Nanobody substitutions against the PTS system mannose-specific EIIBCA component

The nanobody covered a largely acidic surface of the PTS system mannose-specific EIIBCA component from the Terrabacteria group. This patch consisted mainly of two helical segments early in the chain and the loops that follow them, together with a further loop and a helix near the C terminus.

Target sequence: MEIDKILDDNLILNDLKAESKIQVLEKLSEVLKENEYISEVDGFVKDVLEREKLGVTGIGNFVAIPHGQSDYVNETTIAIGKLNKEIEWESLDNNGVRIVILFVVKNDKNFADEHLKLLSKVASNLANEDILKKLLSADSKEEIKNCFRS

Starting nanobody sequence: EVQLVESGGGLVKPGGSLRLSCAASGFTFSRVSMAWFRQAPGKEREFVSAIDSDGDTNYADSVKGRFTISRDNAKNSLYLQMNSLRAEDTAVYYCARYRGPAGFVTVSQVLRWGQGTLVTVSS

In silico complex, binder last:
Amino acid sequence: MEIDKILDDNLILNDLKAESKIQVLEKLSEVLKENEYISEVDGFVKDVLEREKLGVTGIGNFVAIPHGQSDYVNETTIAIGKLNKEIEWESLDNNGVRIVILFVVKNDKNFADEHLKLLSKVASNLANEDILKKLLSADSKEEIKNCFRS
Amino acid sequence: EVQLVESGGGLVKPGGSLRLSCAASGFTFSRVSMAWFRQAPGKEREFVSAIDSDGDTNYADSVKGRFTISRDNAKNSLYLQMNSLRAEDTAVYYCARYRGPAGFVTVSQVLRWGQGTLVTVSS
């Protein structure tokens, strides 16, 4: 469906082992780097963490939506990590998170980027609590993808 | 340096079979998506088949049921088993590393190409 046009299966990590926000971001960024979506891990993680200072990205129901808009991004995409356990993350409902959806955004003044339109649709779907609950119960990469299909 | 080296091409009669191989190096093969493309004389490269890091596959309609893509992550190798070959399958076949959504992979998603291996189907 719509997400199938932007979501790279290699960027969906089911059963991600991490103990902290920084570890999650590093592990997602390593896969992004390997697939050439970003040029550097450390610089990109730093840019995401700087944005984290601007506001809470945990949106409730154990889901966080951090954003990395950065010069290190070669191609706009999303990366999804479903954690094997809940970790601490600043959230609107004061719970931790088990699902991290990292929005990876290229700094590009020549945009009319179809990828940005698709990212906006993903973000609007995350306003639906039923989708967030399905994400929490998903046990596979395919089940995670199915949460965004209508 | 990333290298993709195809082998297994050759001359075969219609109805025959060939198995193409692609040896990969210079990257973490098990973490990436791979594809086969082909280019017939005078035509543009076209998608044949893709396989993601989890082993999920997609095929162009023209080869579905006749071709099977596979990977061996321990050997850093990609394969294409081609059965029931037809004259229309004559082309240079390219191993490709790509990124982005699965399904019909486009040329713009390809990060690296191999040199190609020629398959000729002729009586």
């Amino acid at each position: 469906m719509e997400i199938d046009k932007i979501l790279d299966d290699n960027l969906i990590l089911n059963d991600l082992k991490a103990e902290s926000k920084i570890q999650v971001l590093e592990k997602l960024s390593e896969v992004l780097k390997e697939n050439e979506y970003i040029s550097e891990v450390d610089g990109f993680v730093k840019d995401v963490l700087e944005r984290e200072k601007l506001g809470v990205t945990g949106i409730g129901n154990f889901v966080a939506i951090p954003h990395g808009q950065s010069d290190y991004v070669n191609e706009t995409t999303i990366a999804i990590g479903k954690l094997n356990k809940e970790i601490e993350w600043e959230s609107l409902d004061n719970n931790g998170v088990r699902i991290v959806i990292l929005f990876v955004v290229k700094n590009d003044k020549n945009f009319a980027d179809e990828h940005l339109k698709l990212l906006s649709k993903v973000a609007s779907n995350l306003a639906n609590e039923d989708i967030l609950k399905k994400l929490l119960s998903a046990d596979s990469k395919e089940e995670i993808k199915n949460c965004f299909r209508s | 340096e990333v290298q993709l080296v195809e082998s297994g091409g050759g001359l075969v009669k219609p109805g025959g079979s060939l198995r193409l191989s692609c040896a990969a190096s210079g990257f973490t093969f098990s973490r990436v998506s791979m594809a086969w493309f082909r280019q017939a004389p005078g035509k543009e490269r076209e998608f044949v088949s893709a396989i993601d890091s989890d082993g999920d596959t997609n095929y162009a309609d023209s080869v579905k049921g006749r071709f099977t893509i596979s990977r061996d992550n321990a050997k850093n190798s990609l394969y294409l088993q081609m059965n029931s070959l037809r004259a229309e399958d004559t082309a240079v076949y390219y191993c490709a590393r790509y990124r982005g959504p699965a399904g019909f992979v486009t040329v713009s998603q390809v990060l690296r190409w191999g040199q190609g291996t020629l398959v000729t189907v002729s009586s």

Binding was never measured, and every structure and outcome here is a computed prediction. Residues are numbered sequentially along each chain, without an antibody numbering scheme.

In the starting design, the binder's CDR1 loop hydrogen-bonded to target N10 and E34. In CDR2, D54 formed a salt bridge with target K141, while D52 and D56 lay near the like charge of target D9. CDR3 reached from target D4 across to E36, Y37 and E75. This was the first working design.

In trial 1, V32T/G100K was predicted to impair binding severely. Binder V32 had only grazed the target, while the backbone of G100 had hydrogen-bonded to target D8 and Y37. The variant could not be placed reliably. Lysine may not fit where glycine brings the loop so close, although neither substitution was tested alone.

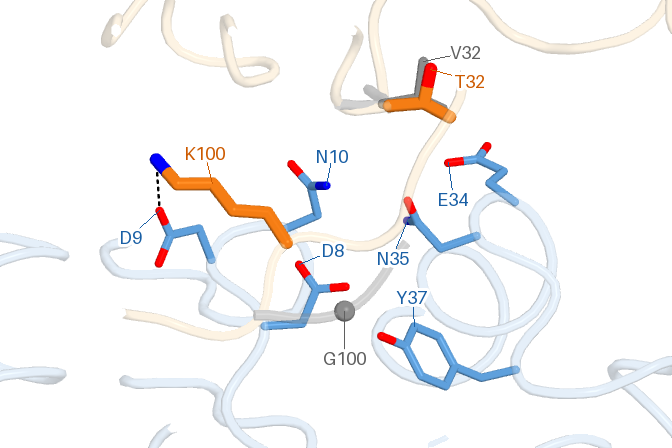
Binder substitutions V32T and G100K are shown near target D8, N10, E34 and Y37, with old side chains gray, new ones orange and target residues blue. Each close-up shows one of several predicted models, with close polar atoms joined by dashes; only those that persist from model to model count as bonds in the text.

In trial 2, the R31Y variant seemed, in the model, to bind more strongly than the working design. Arginine at this CDR1 position had made little contact. Tyrosine lay against target E30, V31 and E34 and made a backbone hydrogen bond to target N35. Binder R97 also gained a salt bridge with target E36. A broad ring probably covers this helix better than a flexible charged chain does. R31Y was carried forward.

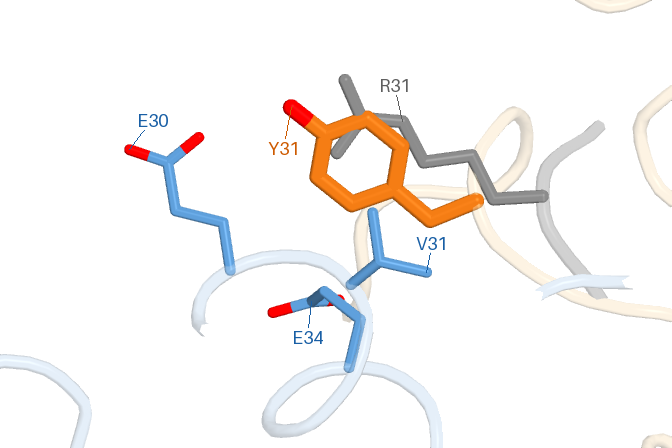
Binder R31Y is shown beside target E30, V31 and E34.

Per the model, Y31N/S53T in trial 3 probably lowered affinity. Binder Y31 had covered the target helix and S53 had hydrogen-bonded to target N10, but the variant had no dependable placement to compare. Loss of the ring is a plausible cause, though its effect could not be separated from the threonine's.

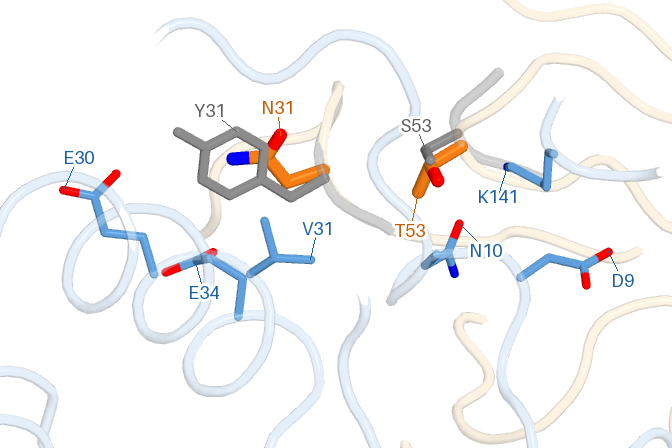
The Y31N/S53T variant is laid onto the earlier design's pose, near target N10, E30, V31 and E34.

For trial 4, the model suggested that F27N/Y31H left affinity lower than before. Binder position 27 lost its faint contact with target E34. Histidine touched and hydrogen-bonded to that glutamate but no longer covered target E30 and V31, and binder T28 lost its backbone hydrogen bond. The smaller, more polar ring may have been a poorer match for the helix.

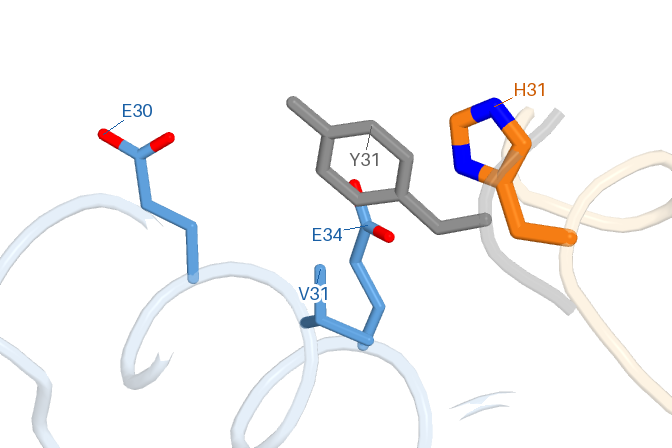
Binder Y31H is shown with target E30, V31 and E34.

The bottom line on P101S, in trial 5, was essentially unchanged predicted binding. The CDR3 proline had rested on target D4 and K5, whereas serine only brushed target L7, D8 and D9. Binder G100 also lost its hydrogen bond to target Y37. These contacts appeared dispensable here, but the working design kept its proline.

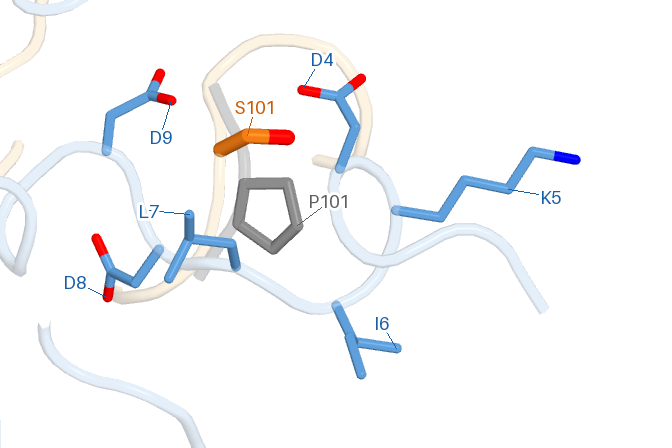
Binder P101S is shown along target residues D4 to D9.

In trial 6, S33D/P101V was predicted to weaken binding greatly. Binder S33 had hydrogen-bonded to target N10, and P101 had lain against target D4 and K5. No trustworthy arrangement emerged for the variant. An added carboxylate near target D8 and D9 might be repelled, though the valine could also have contributed.

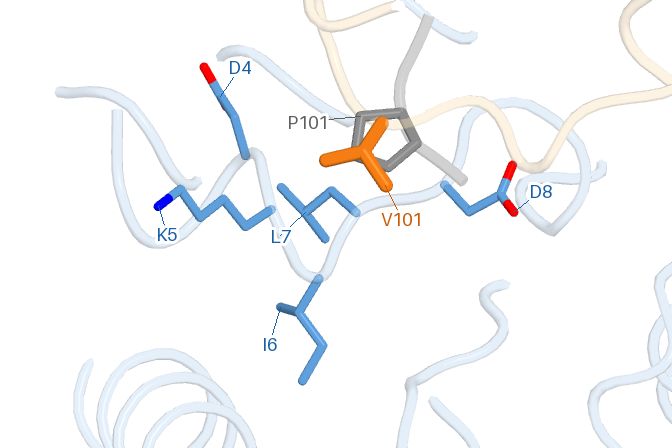
Binder P101V is shown beside target residues D4 to D8.

The F27V/G100Y variant of trial 7 seemed, as modelled, to bind far less strongly than the working design. Binder F27 had scarcely met the target, while the G100 backbone had bonded to target D8 and Y37. The variant's position on the target was uncertain, as in trial 1. Both trials put a large side chain in place of glycine, which suggests limited room, although each included another substitution.

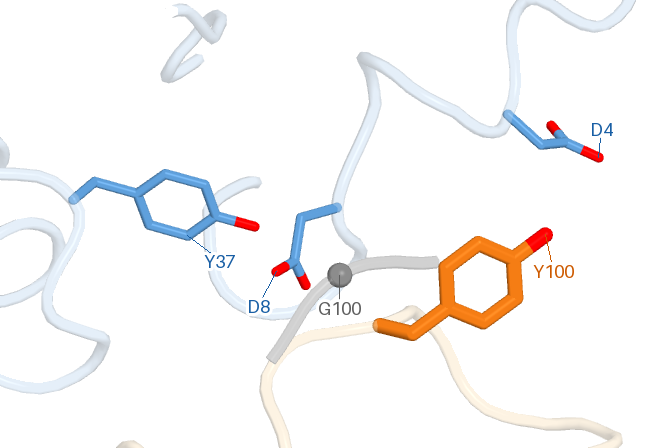
Binder G100Y is shown with target D4, D8 and Y37.

According to the model, S33G/D52N in trial 8 probably boosted affinity. Glycine gave up the serine's hydrogen bond to target N10. In CDR2, asparagine replaced a negative charge near target D9 with a hydrogen bond to it. An amide keeps roughly the shape of aspartate while offering a donor, so relief of repulsion is an attractive explanation, though it was not isolated. Both substitutions joined the working design.

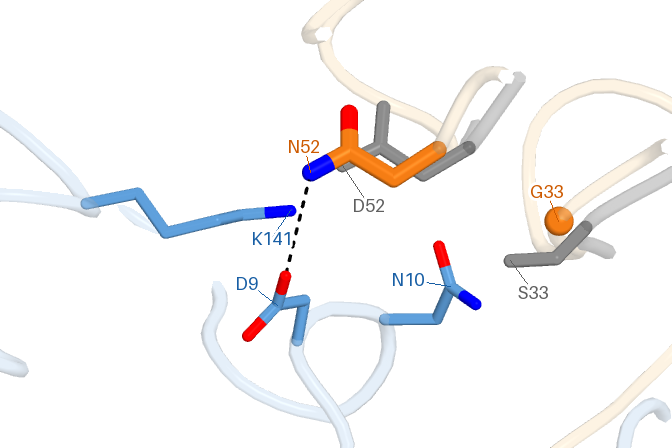
Binder S33G and D52N are shown near target D9, N10 and K141.

In trial 9, the model put affinity far higher after S53T/A102V. Threonine kept the backbone hydrogen bond to target N10, packed against that residue, and moved its side-chain hydrogen bond to target K141. Valine lay against target D9, as alanine had, and added a backbone hydrogen bond to it. Nearby, binder G100 exchanged its bond to target Y37 for one to N10. The branched side chains may have seated both loops more snugly, but their separate shares are unknown. Both were carried forward.

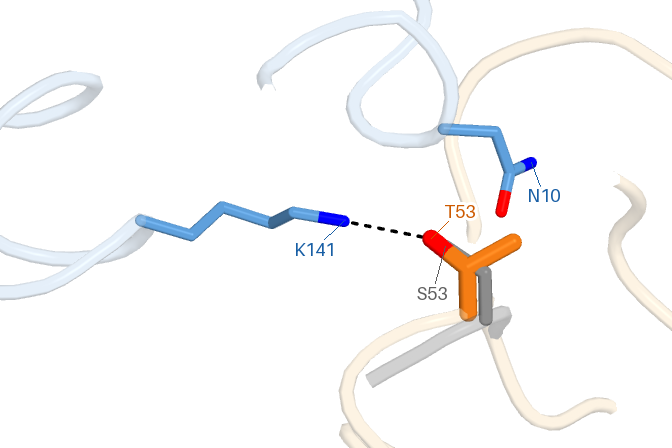
Binder S53T is shown with target N10 and K141.

Trial 10, R99T, came down to much poorer predicted binding. The CDR3 arginine had hydrogen-bonded to the backbone of target N35 and E36 and formed a salt bridge with target E75. Threonine still touched target N35 and Y37 but made none of those polar interactions. This single substitution suggests that arginine's reach and charge mattered greatly.

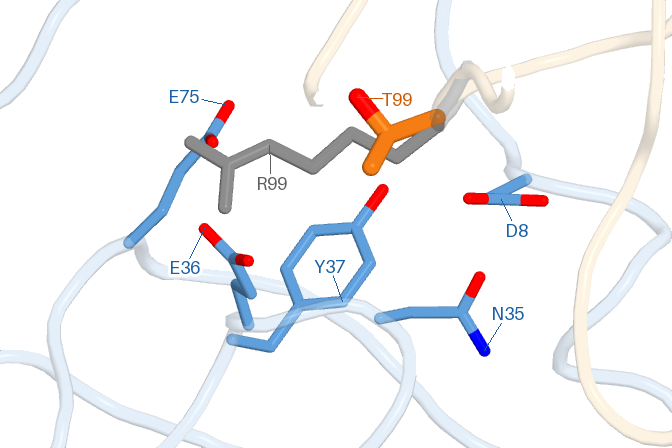
Binder R99T is shown among target N35, E36, Y37 and E75.

In trial 11, V102Y was computed to impair binding sharply. Tyrosine still rested on target D9, but the backbone hydrogen bond to it disappeared. Binder G100 lost its bond to target N10 and returned to Y37, and binder P101 left target L7. The bulky ring probably shifted CDR3 out of its close fit.

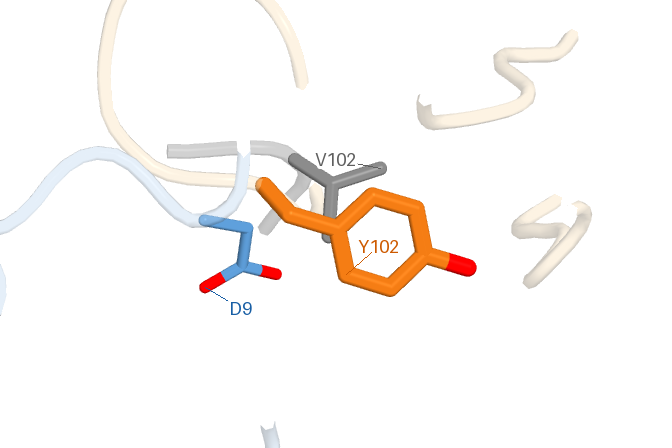
Binder V102Y is shown next to target D9.

In trial 12, the prediction was that D54W/P101K bound less strongly than the working design. Tryptophan gave up the salt bridge with target K141, spread over target I12, N14, S140 and K141, and hydrogen-bonded to the target backbone. Lysine traded proline's packing for a hydrogen bond to the backbone of target D4. Binder G100 and V102 lost their bonds to target N10 and D9, so the broader CDR2 contact may not have made up for a loosened CDR3.

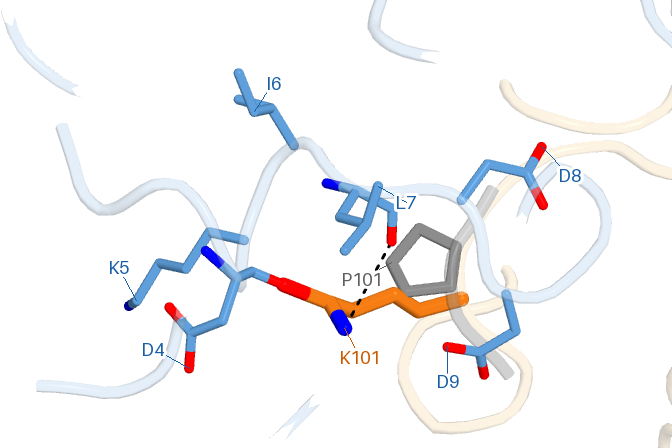
Binder P101K is shown along target residues D4 to D9.

Per the model, Y31F/L111D in trial 13 probably lowered affinity a great deal. Phenylalanine reproduced the tyrosine's contacts. In CDR3, leucine had lain against target N35 and E36, and aspartate replaced that packing with a negative charge beside the glutamate. The contacts point to L111D as the likelier cause, without proving it.

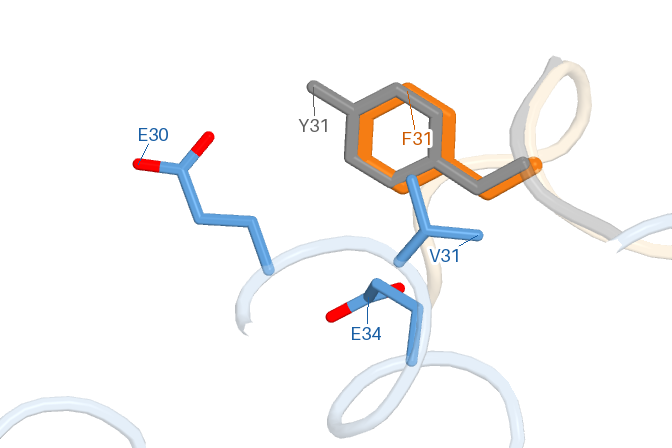
Binder Y31F is shown beside target E30, V31 and E34.

For trial 14, the model suggested that P101V/R112Y left affinity far lower. Valine touched target D4 and D9 but lost proline's contact with target K5 and L7. Tyrosine packed against and hydrogen-bonded to target E36, where arginine had formed a salt bridge. Losing that charge pair was plausibly costly, although valine may also have disturbed the loop.

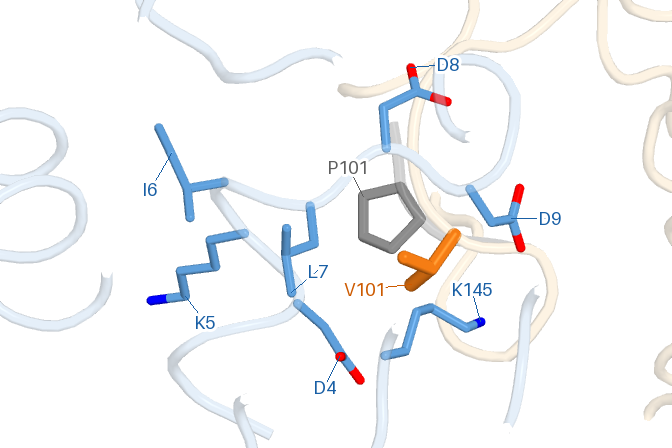
Binder P101V is shown with target D4, K5, L7 and D9.

The result for Y31R/L111K, in trial 15, was poorer predicted binding. Arginine formed a salt bridge with target E30 but covered less of the helix, while lysine lost leucine's packing and hardly reached target E36. Added positive charge apparently could not replace close packing, even on this acidic surface.

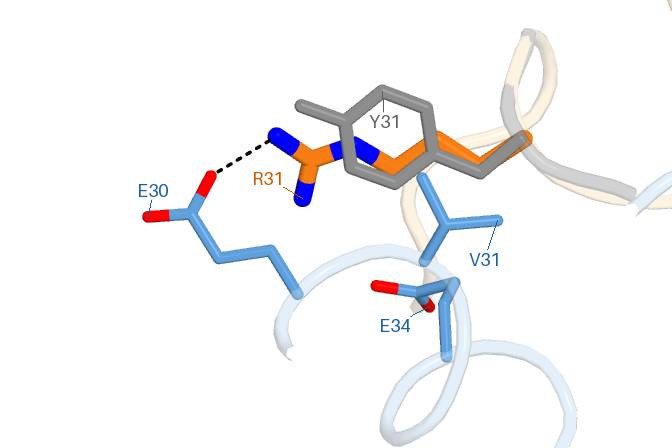
Binder Y31R is shown with target E30, V31 and E34.

The best design overall came from trial 9 and carried R31Y/S33G/D52N/S53T/A102V. It was predicted to bind far better than the starting design, with a confidently modelled interface.

Final nanobody sequence: EVQLVESGGGLVKPGGSLRLSCAASGFTFSYVGMAWFRQAPGKEREFVSAINTDGDTNYADSVKGRFTISRDNAKNSLYLQMNSLRAEDTAVYYCARYRGPVGFVTVSQVLRWGQGTLVTVSS

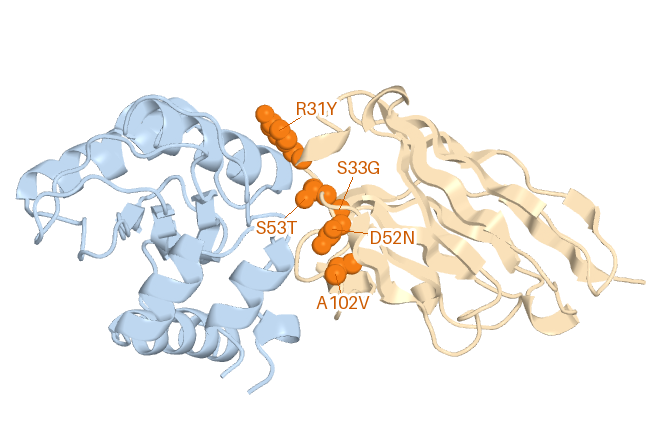
The whole final complex is shown with the target pale blue, the binder pale orange and the side chains that differ from the start as orange spheres.

Against this target, the predictions favored positive charge where it had a well-placed partner: binder R99 with target E75 and, less certainly, R112 with target E36. They favored packing elsewhere, with an aromatic ring such as tyrosine at binder position 31 and leucine at 111. Around target D8, D9 and N10, the preferred binder combination was glycine at 33 and 100, a neutral amide at 52, and compact branched residues at 53 and 102. Binder D54 paired with target K141, while position 101 tolerated serine in an earlier design. The predictions argued against shortening R99, adding bulk at 100 or 102, and placing acidic residues at 33, 52 or 111, although the advice for 33, 52, 100 and 111 rests on paired substitutions.